A glutamate on a helix is the most distinctive residue of this site. In the starting model, three binder residues meet it, one of them a lysine that pairs with its negative charge. The target is alkyl hydroperoxide reductase subunit C, part of a bacterial enzyme system that breaks down peroxides, and the chain shown may be only one domain of it. Everything reported here, structures and outcomes alike, was computed, and nothing was measured at the bench.

Target sequence: MRSVFIIDPNKKVRLTITYPASTGRNFAEVLRVLDSLQLTDEHKLATPVNWQDGDDCIIVPAVSNEEAKTLFPEGWDEQKPYLRLVKQPKRS
Starting binder, a nanobody: EVQLVESGGGLVQAGESLRLSCAASGSSISDYLVGWYRQPPGKQREGVAAIWPRGGTRYAESVKGRFAISKANAKNTVYLQMNSLRPEDTAVYYCKVVDYYIGYWGQGTQVTVSS

A model of the two together, with the target as the first chain:
Amino acid sequence: MRSVFIIDPNKKVRLTITYPASTGRNFAEVLRVLDSLQLTDEHKLATPVNWQDGDDCIIVPAVSNEEAKTLFPEGWDEQKPYLRLVKQPKRS
Amino acid sequence: EVQLVESGGGLVQAGESLRLSCAASGSSISDYLVGWYRQPPGKQREGVAAIWPRGGTRYAESVKGRFAISKANAKNTVYLQMNSLRPEDTAVYYCKVVDYYIGYWGQGTQVTVSS
């Protein structure tokens, strides 16, 4: 068994992936998760399934539609009440 | 979890300024999206200003240039500086800390602006 850990600057484990010994690690997946964590920590968005850097992001459930009008004035694509998509914000 | 206490509200005349404070306990605000919201009499709660963990800010169009959100991480406190107040700014003002599933709200502080 082999494991990959992503540990943030506050010494918190953010991801653990455990592989069978016969399966090589996927560095692209580790980097993809790092992109997601940096984006979501900065913007308090979430990334949907199969997200790649540059794809749309999800407005988190804790943010109501009324609150989102101020946070996302350009609007969002509401596919379902719990699935609201915005364009990925630019990195600073 | 996170508890929030707003203060600084009151009765003022149009054109005057107020500074609201939102003191947090239970967790550090440095890792959260923090916002100010207001509920005018007889209306739905609306967003006023927000500040992100890295210091980015957003404002409702109705308050841009007049209100400023800021935070002091060492005091675990978020501020709303409200300048050039108008009667339309009359509302109960709430601060909110956003976690993924849960928003933590304060109890609110009344701001009344008379003409």

Residues are numbered sequentially along each chain as shown. The glutamate is target E67. Binder K96, in CDR3, formed a salt bridge with it and also hydrogen-bonded to the backbone of target A62, while framework residues Y37 and W105 packed against E67. Further along CDR3, V98, Y100 and Y101 covered the target loop from V60 to V63. CDR1 and CDR2 worked around target E42, H43, K44 and L71, with L33 and W52 as the main greasy contacts. This design was the first template.

V98I vs. the template: predicted equivalent. V98 sits in CDR3 and packed on target V63, and I98 did the same. The likely reason is that both side chains are branched and greasy, so one extra carbon changed little. The template stayed as it was.

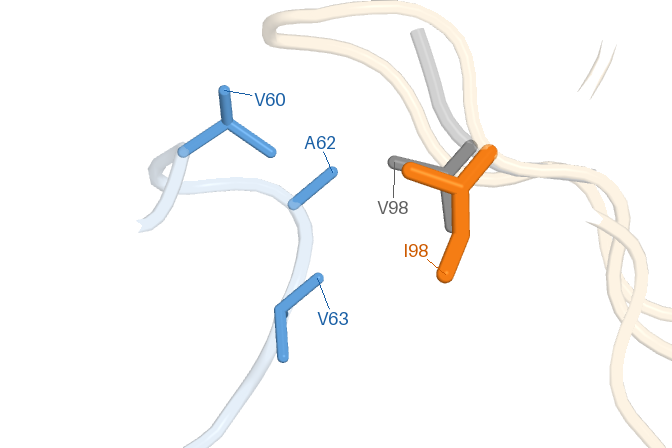
Close-up of V98I, with the old side chain gray, the new one orange and target residues V60, A62 and V63 blue. These views use one predicted model apiece and draw its polar contacts as dashes; the description keeps to bonds found in a majority of the models.

Assessed L33R/P53G/K96R; the binder was predicted to underperform the template by a wide margin. In the template, L33 (CDR1) packed on target K44 and L71, P53 (CDR2) packed on K44, and K96 held E67 and the A62 backbone. The model could not place the variant reliably, so its new contacts are unknown. L33R may have hurt by bringing a positive charge toward K44, but three changes came together and none can be blamed alone. The template was kept.

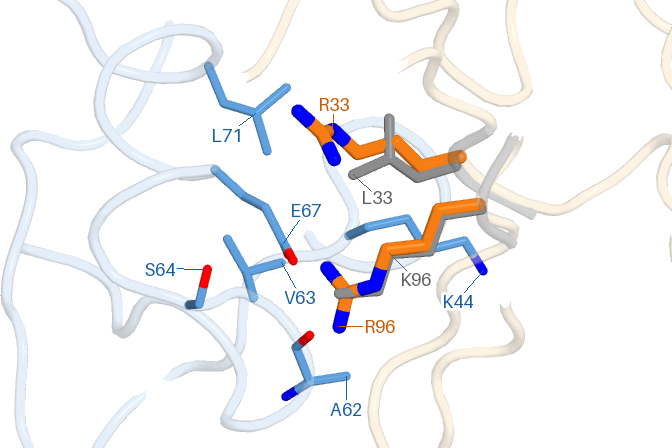
Close-up of L33R and K96R laid onto the earlier design's pose, with target residues K44, A62, V63, S64, E67 and L71.

Computationally, the binder carrying L33I/V98L/I102S bound far less favorably than the template. L33 had packed on target K44 and L71, V98 on V63, and I102, also in CDR3, had only light contact with A62. No trustworthy placement came out for the variant. I102S swaps a greasy side chain for a small polar one, a possible cost, yet the other two changes keep greasy side chains of similar size, and the contacts do not show which mattered. The template did not change.

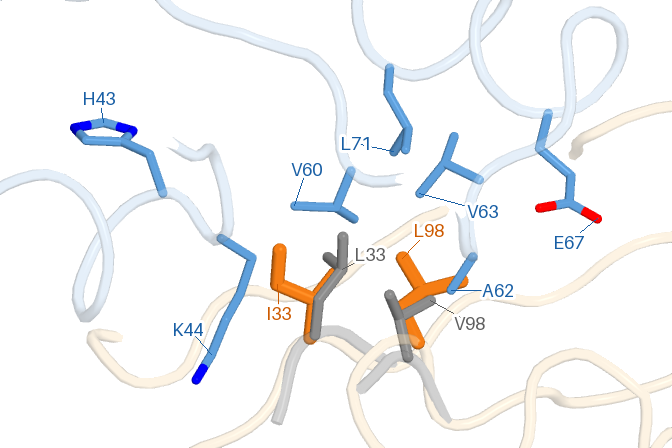
Close-up of L33I and V98L laid onto the earlier design's pose, near target residues H43, K44, V60, A62, V63, E67 and L71.

L33V/D99S: predicted binding deteriorated sharply versus the template. L33 again gave up its place against target K44 and L71, this time to a shorter side chain, and D99 (CDR3), which had lightly touched V60 and A62, lost its negative charge. The variant's pose was too uncertain to read. Valine's smaller size may have left L71 less well covered, though the pair was not separated. The template was retained.

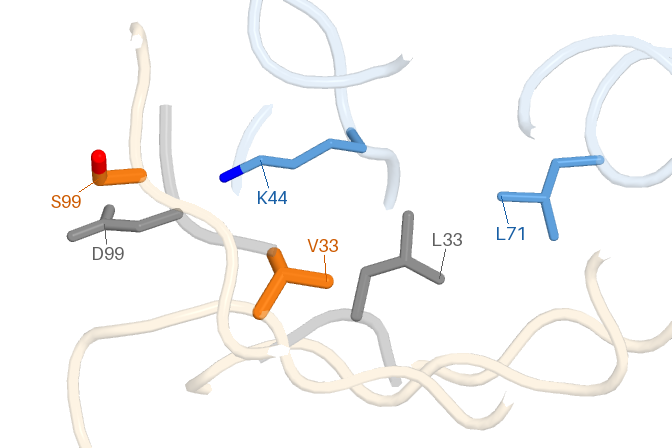
Close-up of L33V and D99S, with target residues K44 and L71.

With Y59D/G103A, the overall complex seemed just as tightly bound in the model. Y59 (CDR2) grazed target T70 and G103 (CDR3) grazed A62, and both replacements kept those light contacts. V98 no longer packed on target V63, without a visible penalty. Because both positions touch the target so lightly, they probably had little to lose, although two small opposing effects could also cancel. The template carried on unchanged.

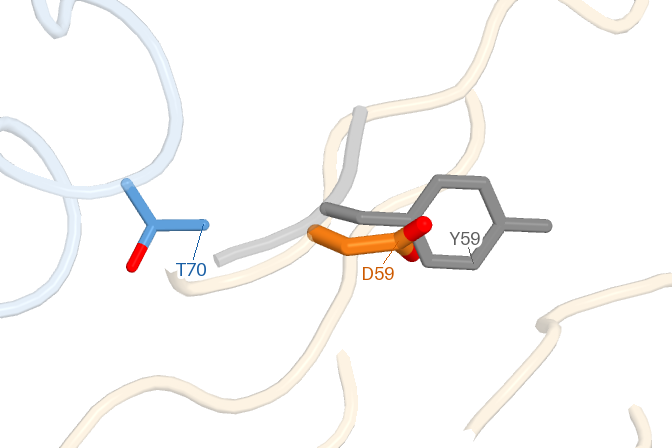
Close-up of Y59D beside target residue T70.

P53I was evaluated for its effect on predicted binding to the target, and the call was unfavorable. P53, in CDR2, had packed on target K44. With isoleucine there, the model gave no dependable arrangement, so the replacement's contacts cannot be described. Isoleucine is greasy too; what it lacks is proline's rigid ring, and that may be what the loop needs. The template kept its proline.

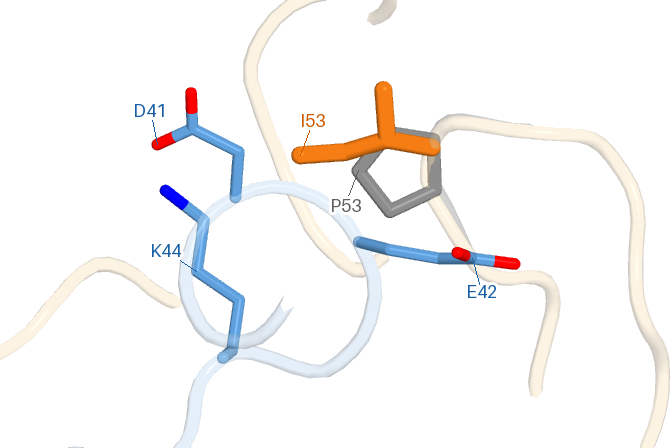
Close-up of P53I, with target residues D41, E42 and K44.

R58F vs. the template: predicted far weaker. R58, in CDR2, had packed on target P73. Phenylalanine could in principle pack on a proline as well, so lost packing is a poor explanation; the missing positive charge is a likelier one. The variant had no reliable pose to test that idea. The template still had R58.

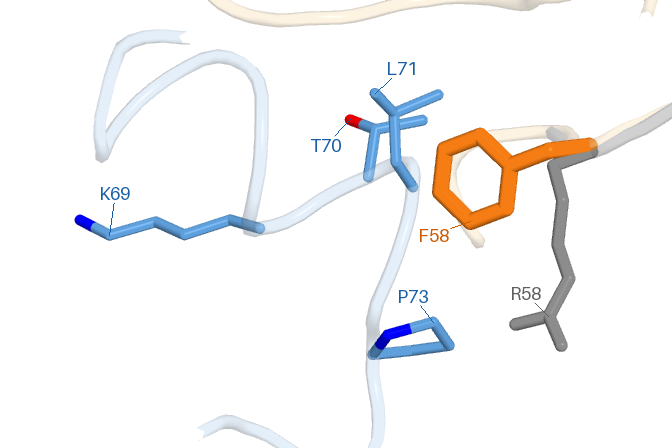
Close-up of R58F laid onto the earlier design's pose, with target residues K69, T70, L71 and P73.

Assessed R54K/G103F; the binder was predicted to fall far short of the template. R54 (CDR2) had packed on target E42, and lysine keeps the positive charge. G103 had lightly touched A62, and phenylalanine puts a large ring where there had been no side chain. That bulk is a plausible cause, but the two changes were not tested apart and the variant's pose was unclear. The template was not replaced.

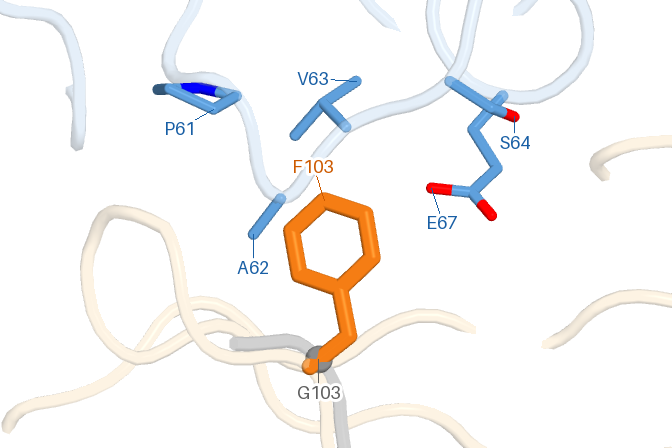
Close-up of G103F laid onto the earlier design's pose, with target residues P61, A62, V63, S64 and E67.

Computationally, the binder carrying W52Y/D99G bound far less favorably than the template. W52, in CDR2, had packed on target H43 and L71 and hydrogen-bonded to the H43 backbone, while D99 had brushed V60 and A62. Tyrosine is aromatic as well, so loss of a ring cannot be the reason, and without a dependable pose the contacts leave the cause open. The template kept both original residues.

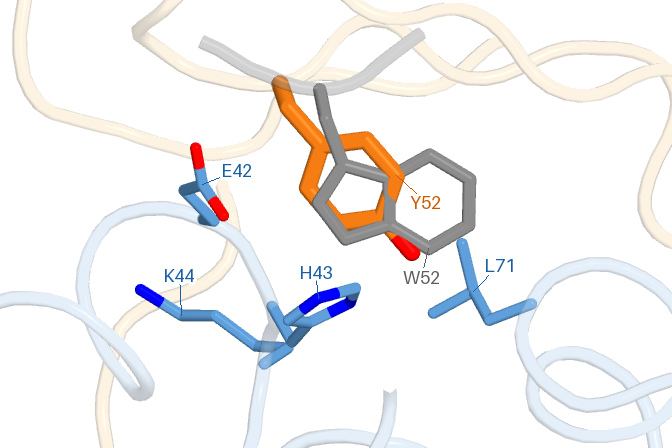
Close-up of W52Y, with target residues E42, H43, K44 and L71.

Y100H: predicted binding improved over the template. Y100, in CDR3, had packed on target A46, V60 and P61 and shared a backbone-to-backbone hydrogen bond with A62. H100 gave all that up, packed on T40 and hydrogen-bonded to D41. Around it, the R54 backbone gained a hydrogen bond to E42, D99 a salt bridge with K44, and Y101 packing on V60, while P53 left K44. A smaller, polar side chain probably suits the acidic D41 better than a bulky phenol. This was a single change, so the gain belongs to it, and Y100H became the new template.

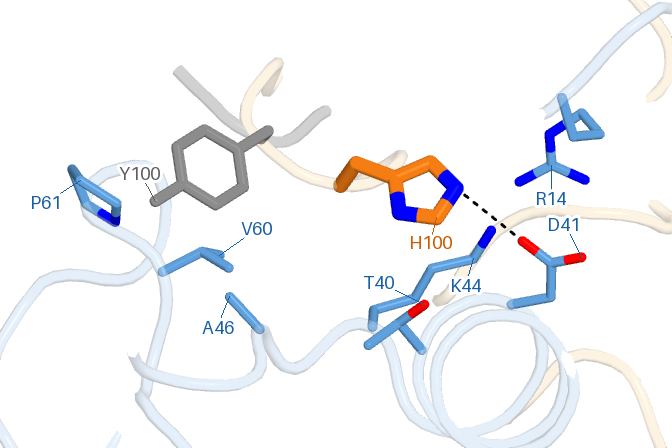
Close-up of Y100H, with target residues R14, T40, D41, K44, A46, V60 and P61.

With Y32M/W52F/I102L, the overall complex seemed more tightly bound in the model. M32 (CDR1) still grazed target K44, and L102 still grazed A62. F52 packed on E42 and H43, without W52's hydrogen bond to the H43 backbone or its packing on L71. R58 shifted from P73 to T70, and H100 stopped packing on T40. The smaller phenylalanine ring may simply fit better there, but the credit belongs to the three changes as a set. All three went into the new template.

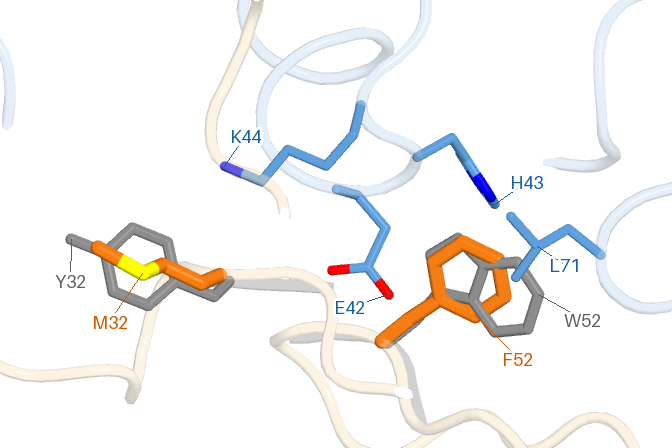
Close-up of Y32M and W52F, with target residues E42, H43, K44 and L71.

L33R was evaluated for its effect on predicted binding to the target, and the call was strongly unfavorable. L33 still packed on target K44 and L71 in the template. Arginine brings a positive charge toward the like-charged K44 and removes a greasy partner from L71, which probably explains the loss, although the variant's own pose was not dependable. This time the change stood alone. The template kept its leucine.

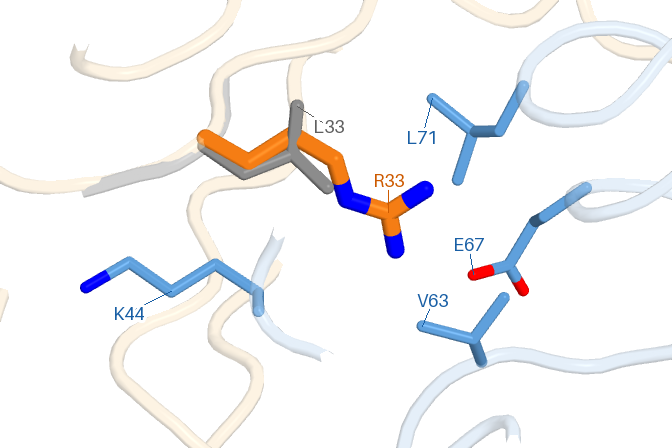
Close-up of L33R laid onto the earlier design's pose, with target residues K44, V63, E67 and L71.

M32Q/F52S vs. the template: predicted far weaker. M32 had only grazed target K44, whereas F52 had packed on E42 and H43. Serine has no ring to cover those two residues, which is the likelier source of the loss, but the changes were made together and the model offered no clear pose. The template was left alone.

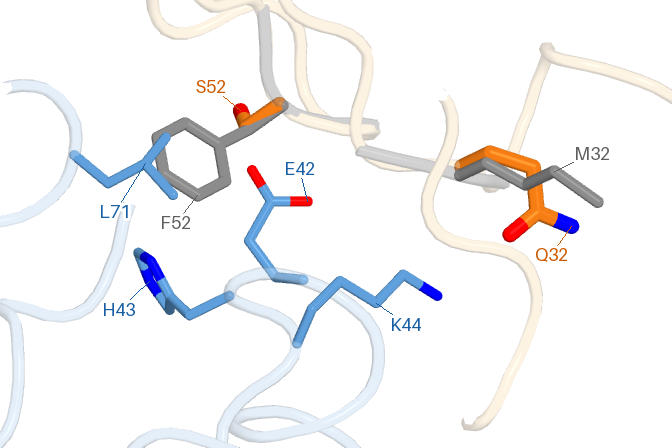
Close-up of M32Q and F52S laid onto the earlier design's pose, with target residues E42, H43, K44 and L71.

Assessed F52Y/R54G; the binder was predicted to underperform the template badly. F52 had packed on target E42 and H43. R54 had paired with E42 through a salt bridge and packing, hydrogen-bonded to it through its backbone, and reached S92. Glycine removes the charged side chain behind that salt bridge, a likely cost, though F52Y may have contributed and no pose could be trusted. The template held.

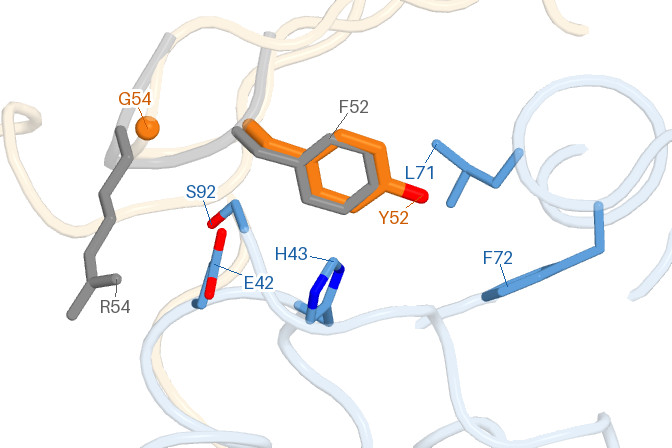
Close-up of F52Y and R54G, with target residues E42, H43, L71, F72 and S92.

Computationally, the binder carrying G56S/Y59L bound more favorably than the template. Both positions are in CDR2. G56 had no lasting contact with the target, and S56 came into light contact with E42; L59 grazed T70 just as Y59 had. Contacts this slight do not explain the gain, nor do they show which change supplied it. Both were carried into the new template.

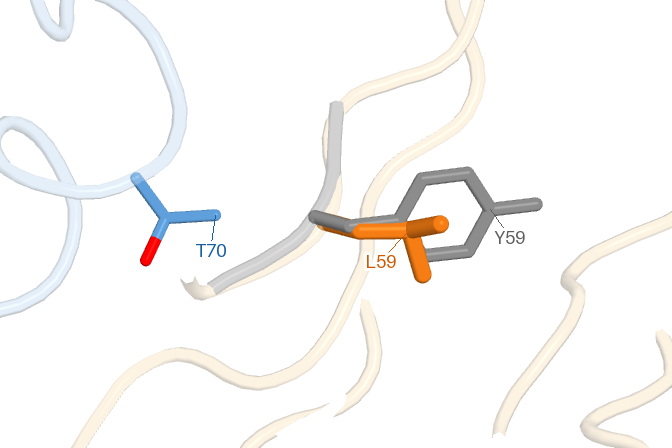
Close-up of Y59L beside target residue T70.

P53D: predicted binding deteriorated sharply versus the template. P53 by now packed on target E42. Aspartate would set a negative charge beside that glutamate, and repulsion is the probable reason, though the variant's pose was too unsure to confirm it. The proline stayed.

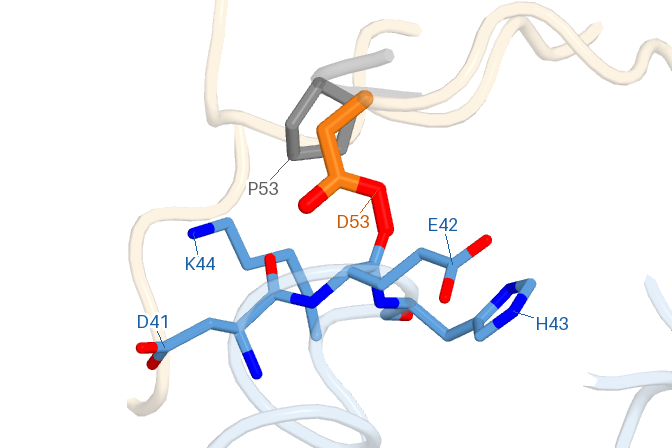
Close-up of P53D, with target residues D41, E42, H43 and K44.

The last template, carrying Y32M, W52F, G56S, Y59L, Y100H and I102L, was the best design overall, and it was predicted to be far better than the start.

Best design: EVQLVESGGGLVQAGESLRLSCAASGSSISDMLVGWYRQPPGKQREGVAAIFPRGSTRLAESVKGRFAISKANAKNTVYLQMNSLRPEDTAVYYCKVVDHYLGYWGQGTQVTVSS

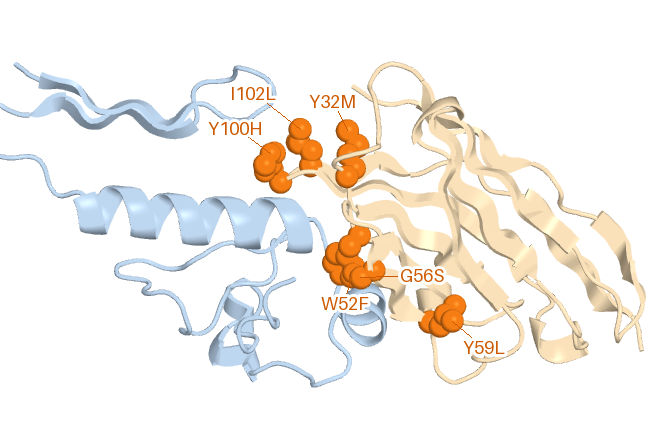
The whole final complex, target pale blue and binder pale orange, with the side chains that differ from the start shown as orange spheres.

For this target, the predictions favor a binder that keeps K96 on E67 and the A62 backbone, with Y37 and W105 packed alongside; K96 was changed only within a group, and the other two were never varied. Position 33 wants leucine against K44 and L71: arginine failed alone, while isoleucine and valine failed only in company. Position 52 favors a flat, greasy ring over E42 and H43, with phenylalanine the best seen and tyrosine or serine doubtful. Position 53 should stay proline, since isoleucine and aspartate each failed alone. Arginine is the safer choice at 58, where phenylalanine failed alone, and at 54, beside E42, where the evidence comes from paired changes. Histidine at 100 is the clearest single gain, although its hydrogen bond to D41 is not among the main contacts of the final model, so its benefit may be partly indirect. Position 98 accepts valine or isoleucine against V63. D99 is worth keeping for its salt bridge with K44, with the caveat that its replacements were never tested alone. What to avoid is positive charge near K44, negative charge near E42 and, more tentatively, a large side chain at 103.